The starting design is a 63-residue minibinder that lays its first helix across the target, with a small contribution from its second. The target is known simply as a conserved domain protein, and the sequence here may be one domain of it. All structures and binding outcomes are computer predictions, not measurements.

Target: MQYNEIIKQLREDRDLTQEQIATILNCSQTAYSKYEKGLREISIQNLIKLAKFYNVSMDYITGLTSNPKPNYITKNKIDINNNFGKINIK

Starting design: SNEEIKELKKQIRYLKLTIDIALFLLEQVDDSDKEGKKRYKKMLKTAEKQLKEAEEELKKAKQ

On the binder's first helix, Arg13 and Leu17 rest against target loop residues Asp15 and Leu16, respectively. Binder Tyr14, Thr18 and Ile21 gather around target Gln20, while binder Ile21, Phe24 and Leu25 cover a hydrophobic patch formed by target Ile24 and Phe53. From the second helix, binder Met43 reaches target Thr23.

## Candidate 1: Met43

How would you describe the impact of p.Met43Leu on binding?

Result: Negligible, by prediction. The starting design remains the running best.

Methionine lies against target Thr23, whereas the shorter leucine only grazes it. A backbone hydrogen bond also appears between binder Tyr14 and target Gln20. Either these differences offset each other or neither matters much.

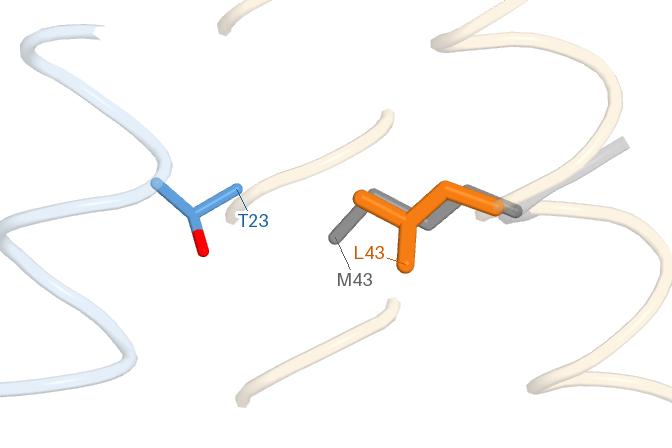
p.Met43Leu beside target Thr23, with the old side chain gray, the new one orange and target residues blue. The close-ups each come from a single predicted structure, whose polar contacts are dashed; the text follows the consensus of the predictions, so the two can differ.

## Candidate 2: Phe24

Suppose we introduce p.Phe24Leu. What happens to binding?

Result: Predicted binding decreases sharply.

Phenylalanine nestles among target Ile24, Lys49, Lys52 and Phe53. With leucine, no reliable bound arrangement emerges. Leucine is still hydrophobic, so the ring's breadth or flat shape probably matters.

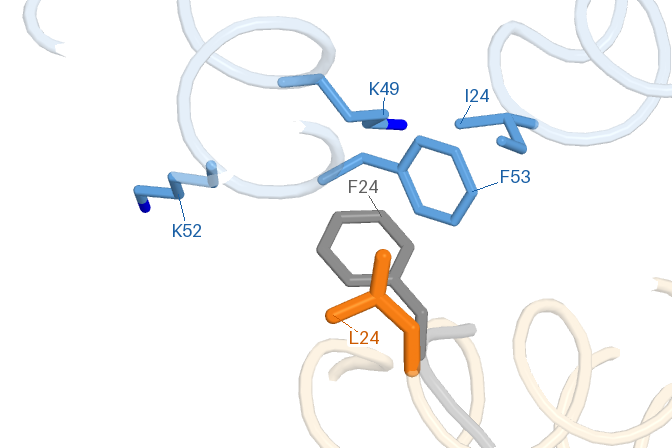
p.Phe24Leu overlaid on the earlier pose, with target Ile24, Lys49, Lys52 and Phe53.

## Candidate 3: Phe24

What happens when the binder carries p.Phe24Gly?

Result: Binding is expected to deteriorate severely.

Glycine removes the side chain that spans those target residues, and the binder's placement becomes uncertain. Its flexibility may also weaken the first helix.

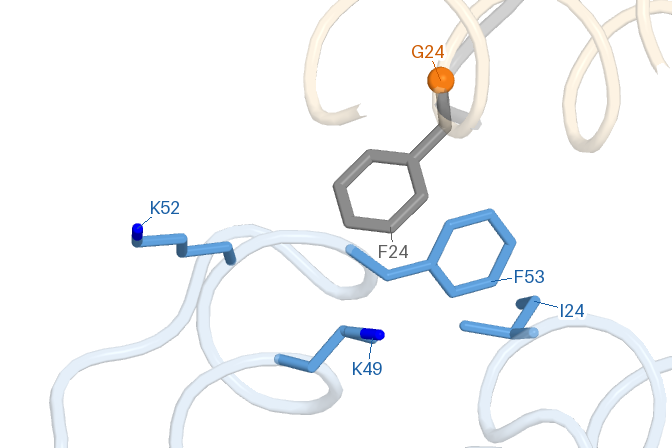
p.Phe24Gly overlaid on the earlier pose, with target Ile24, Lys49, Lys52 and Phe53.

## Candidate 4: Ile21

Is p.Ile21Ala worth synthesizing for tighter binding?

Result: No, it is predicted to bind far worse.

The binder's isoleucine sits centrally, against target Gln20, Ile24 and Phe53. The alanine variant yields no convincing complex, plausibly because a lone methyl group cannot fill that space.

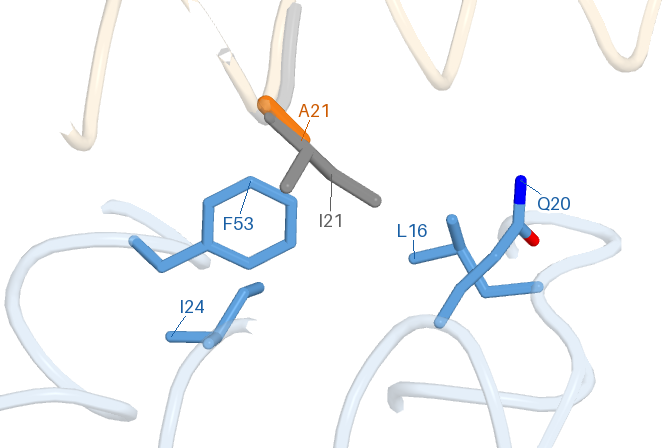
p.Ile21Ala overlaid on the earlier pose, with target Leu16, Gln20, Ile24 and Phe53.

## Candidate 5: Tyr14

Consider p.Tyr14Leu. Is it worth making?

Result: Probably not; binding is predicted to fall steeply.

Tyrosine leans on target Gln20, and with leucine the binder cannot be placed dependably. An aromatic ring may offer glutamine a flat surface that a branched side chain cannot.

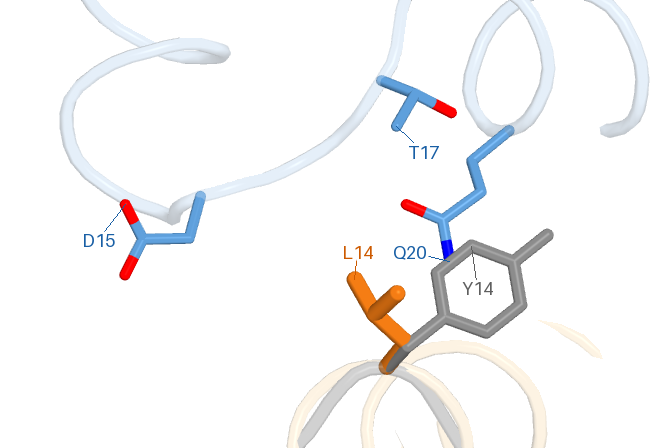
p.Tyr14Leu overlaid on the earlier pose, with target Asp15, Thr17 and Gln20.

## Candidate 6: Phe24

How would p.Phe24Val alter engagement with the target?

Result: It greatly weakens modelled engagement.

No trustworthy pose remains. Valine probably falls short of the ring's reach to target Phe53 and the lysine side chains, and its branching near the backbone suits helices poorly.

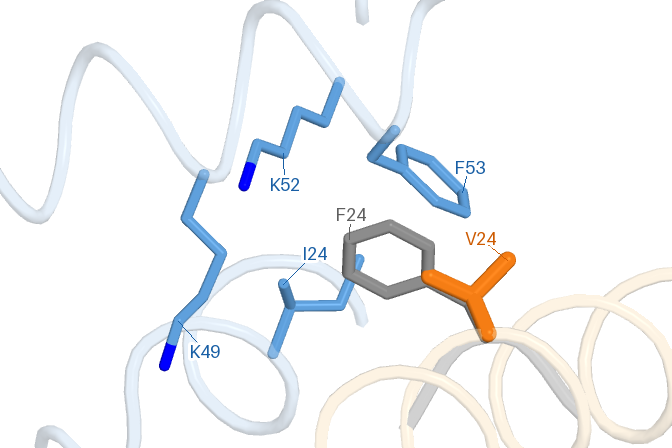
p.Phe24Val overlaid on the earlier pose, with target Ile24, Lys49, Lys52 and Phe53.

## Candidate 7: Gln28

What impact would you expect from p.Gln28His?

Result: Negative, according to the prediction.

At this peripheral position on the first helix, glutamine and histidine both just brush target Lys52. The contacts do not explain the decline.

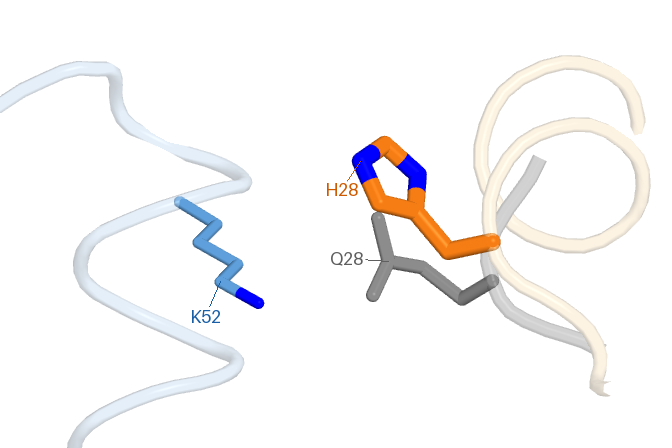
p.Gln28His beside target Lys52.

## Candidate 8: Phe24

If we introduce p.Phe24Asp, where does binding go?

Result: Computed binding drops a long way.

Target Lys49 and Lys52 might seem to invite a negative charge, yet aspartate gives no credible complex. As with the other replacements here, losing the ring's broad nonpolar contact is the likely cause. Burying a charge beside target Ile24 and Phe53 could add to the cost.

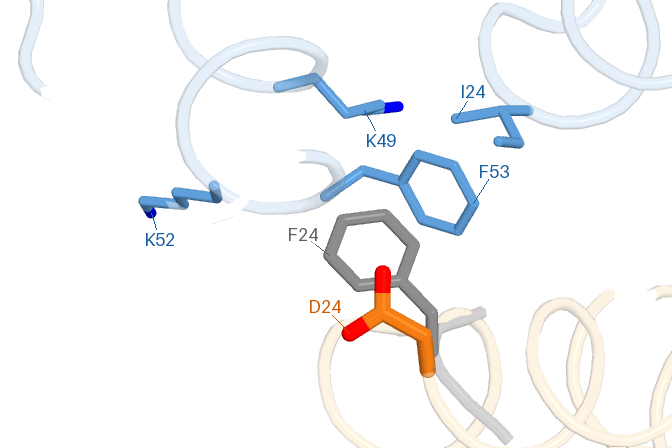
p.Phe24Asp overlaid on the earlier pose, with target Ile24, Lys49, Lys52 and Phe53.

## Candidate 9: Tyr14

How does a binder carrying p.Tyr14Glu fare?

Result: Its predicted binding deteriorates badly.

The ring that meets target Gln20 gives way to a flexible, charged side chain, and the pose becomes unreliable. Since leucine fares similarly, the missing tyrosine probably matters more than the added charge.

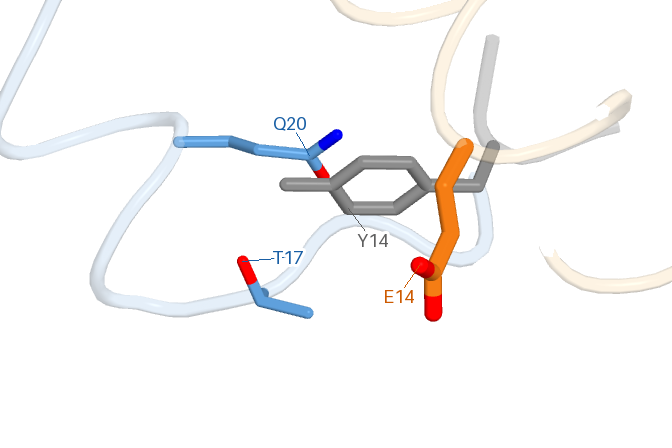
p.Tyr14Glu with target Thr17 and Gln20.

## Candidate 10: Thr18

Would p.Thr18Asn be worth synthesizing?

Result: Likely yes, as predicted binding improves. This becomes the running best.

Both threonine and asparagine hydrogen-bond to target Gln20. Asparagine's amide reaches farther and offers separate donor and acceptor groups, so it may meet the same partner with better geometry.

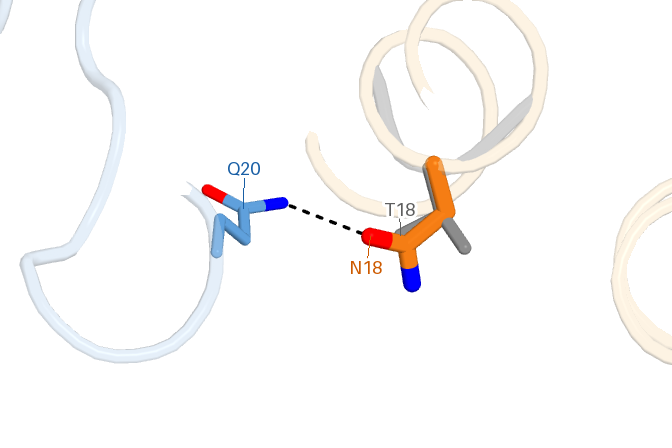
p.Thr18Asn beside target Gln20.

## Candidate 11: Arg13

Is p.Arg13Tyr worth adding?

Result: Probably not; a large fall in binding is predicted.

In the running best, binder Arg13 both touches target Asp15 and forms a salt bridge with it. Tyrosine stays in contact but cannot pair charges, which suggests that the positive charge is what counts.

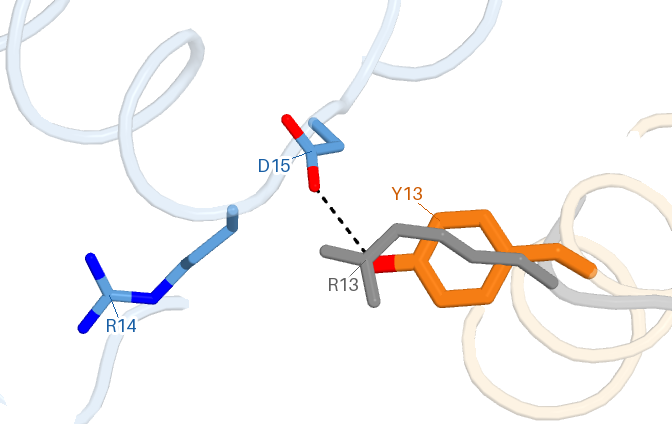
p.Arg13Tyr with target Arg14 and Asp15.

## Candidate 12: Leu15

What would p.Leu15Tyr do to engagement?

Result: It strengthens computed engagement, and joins Asn18 in the running best.

Neither residue makes a consistent contact with the target, so the interface offers no direct explanation. An indirect effect on the first helix is possible.

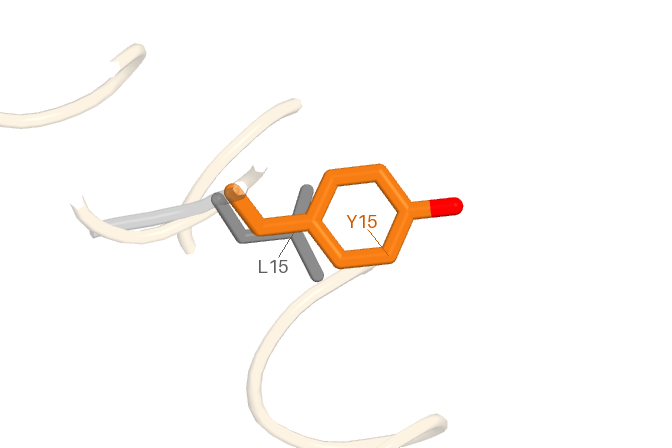
p.Leu15Tyr, with no target residue close enough to draw.

## Candidate 13: Ile21

How would you judge the impact of p.Ile21Tyr?

Result: Strongly negative, as modelled.

Isoleucine fits against target Gln20, Ile24 and Phe53, but tyrosine leaves the binder without a well-defined placement. With small alanine and bulky tyrosine both disfavored, this site seems to need a close match in size and shape.

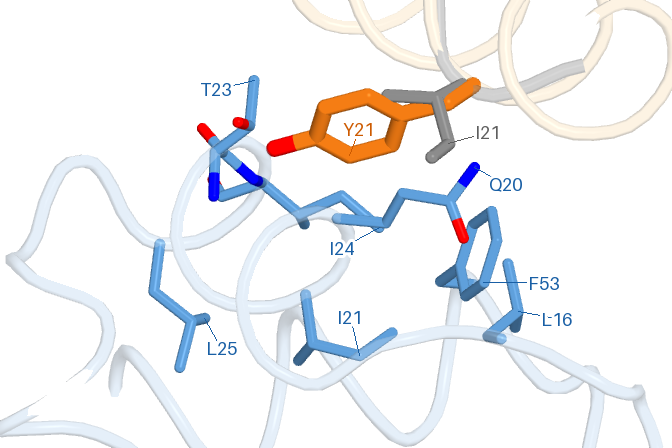
Binder p.Ile21Tyr overlaid on the earlier pose, with target residues including Leu16, Gln20, Ile24 and Phe53.

## Candidate 14: Leu17

Say we introduce p.Leu17Asn. What happens to binding?

Result: Predicted binding increases, and the change is carried forward with Tyr15 and Asn18.

Leucine simply rests on target Leu16. Asparagine keeps that contact and adds hydrogen bonds to the backbone of target Arg14 and Asp15. Loops often leave backbone groups free for an amide to engage, which plausibly explains the gain. Nearby, binder Tyr14 gains a backbone hydrogen bond with target Gln20, while binder Arg13 loses one to the backbone of target Arg14.

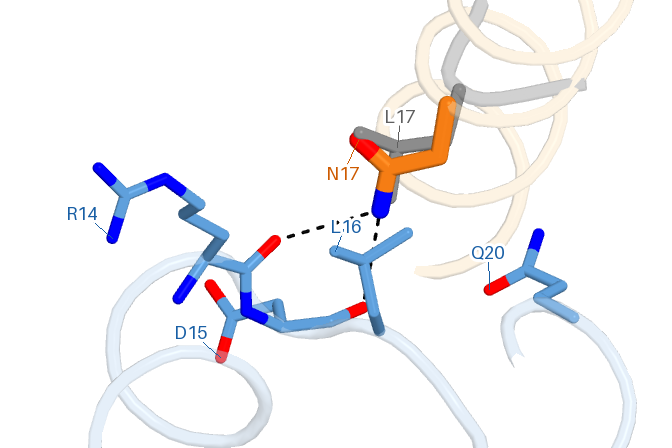
p.Leu17Asn with target Arg14, Asp15, Leu16 and Gln20.

## Candidate 15: Lys60

What happens to binding with p.Lys60Val?

Result: It is expected to stay about level, so the running best stands.

Neither lysine nor valine holds a target contact from this spot near the end of the second helix, consistent with the lost charge mattering little.

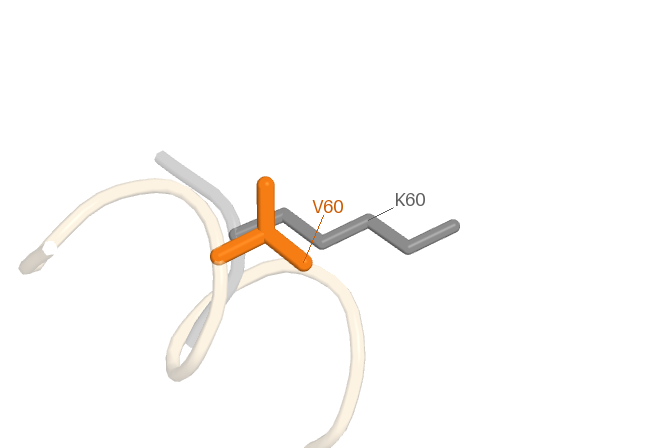
p.Lys60Val, with no target residue close enough to draw.

## Candidate 16: Lys42

Does p.Lys42Arg merit synthesis for tighter binding?

Result: Probably not; predicted binding looks essentially unchanged, and Lys42 stays.

The change preserves a positive charge on the second helix, where neither side chain steadily engages the target.

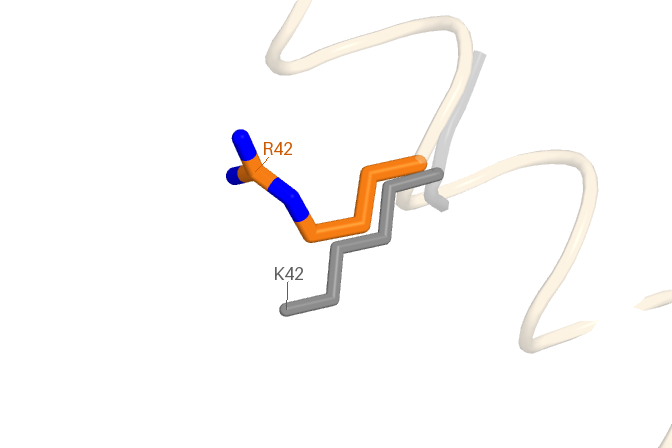
p.Lys42Arg, with no target residue close enough to draw.

## What this target wants

The overall best is p.Leu15Tyr+p.Leu17Asn+p.Thr18Asn. It is predicted to bind far better than the starting design, through a confidently modelled interface.

Final design: SNEEIKELKKQIRYYKNNIDIALFLLEQVDDSDKEGKKRYKKMLKTAEKQLKEAEEELKKAKQ

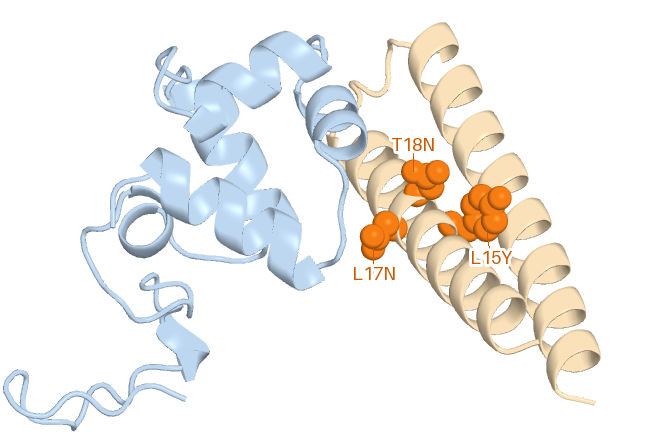
The final complex, with the target pale blue, the binder pale orange and side chains that differ from the start as orange spheres.

The predictions favor a first helix that combines fitted hydrophobic packing with specific polar contacts. For packing, they favor a medium-sized, branched Ile21 and an aromatic Phe24 on the binder, both against target Ile24 and Phe53. Binder Tyr14 adds a ring against target Thr17 and Gln20.

For polar contacts, they favor a positive Arg13 opposite target Asp15, an amide at binder position 17 for the target loop's backbone, and another at 18 for target Gln20. Binder Tyr15 is also preferred, for reasons the contacts leave open.

They argue against removing the binder's rings at 14 or 24, markedly shrinking or enlarging residue 21, giving up the salt bridge at 13 or, less severely, placing histidine at 28. The changes tried on the second helix, at 42, 43 and 60, make little predicted difference.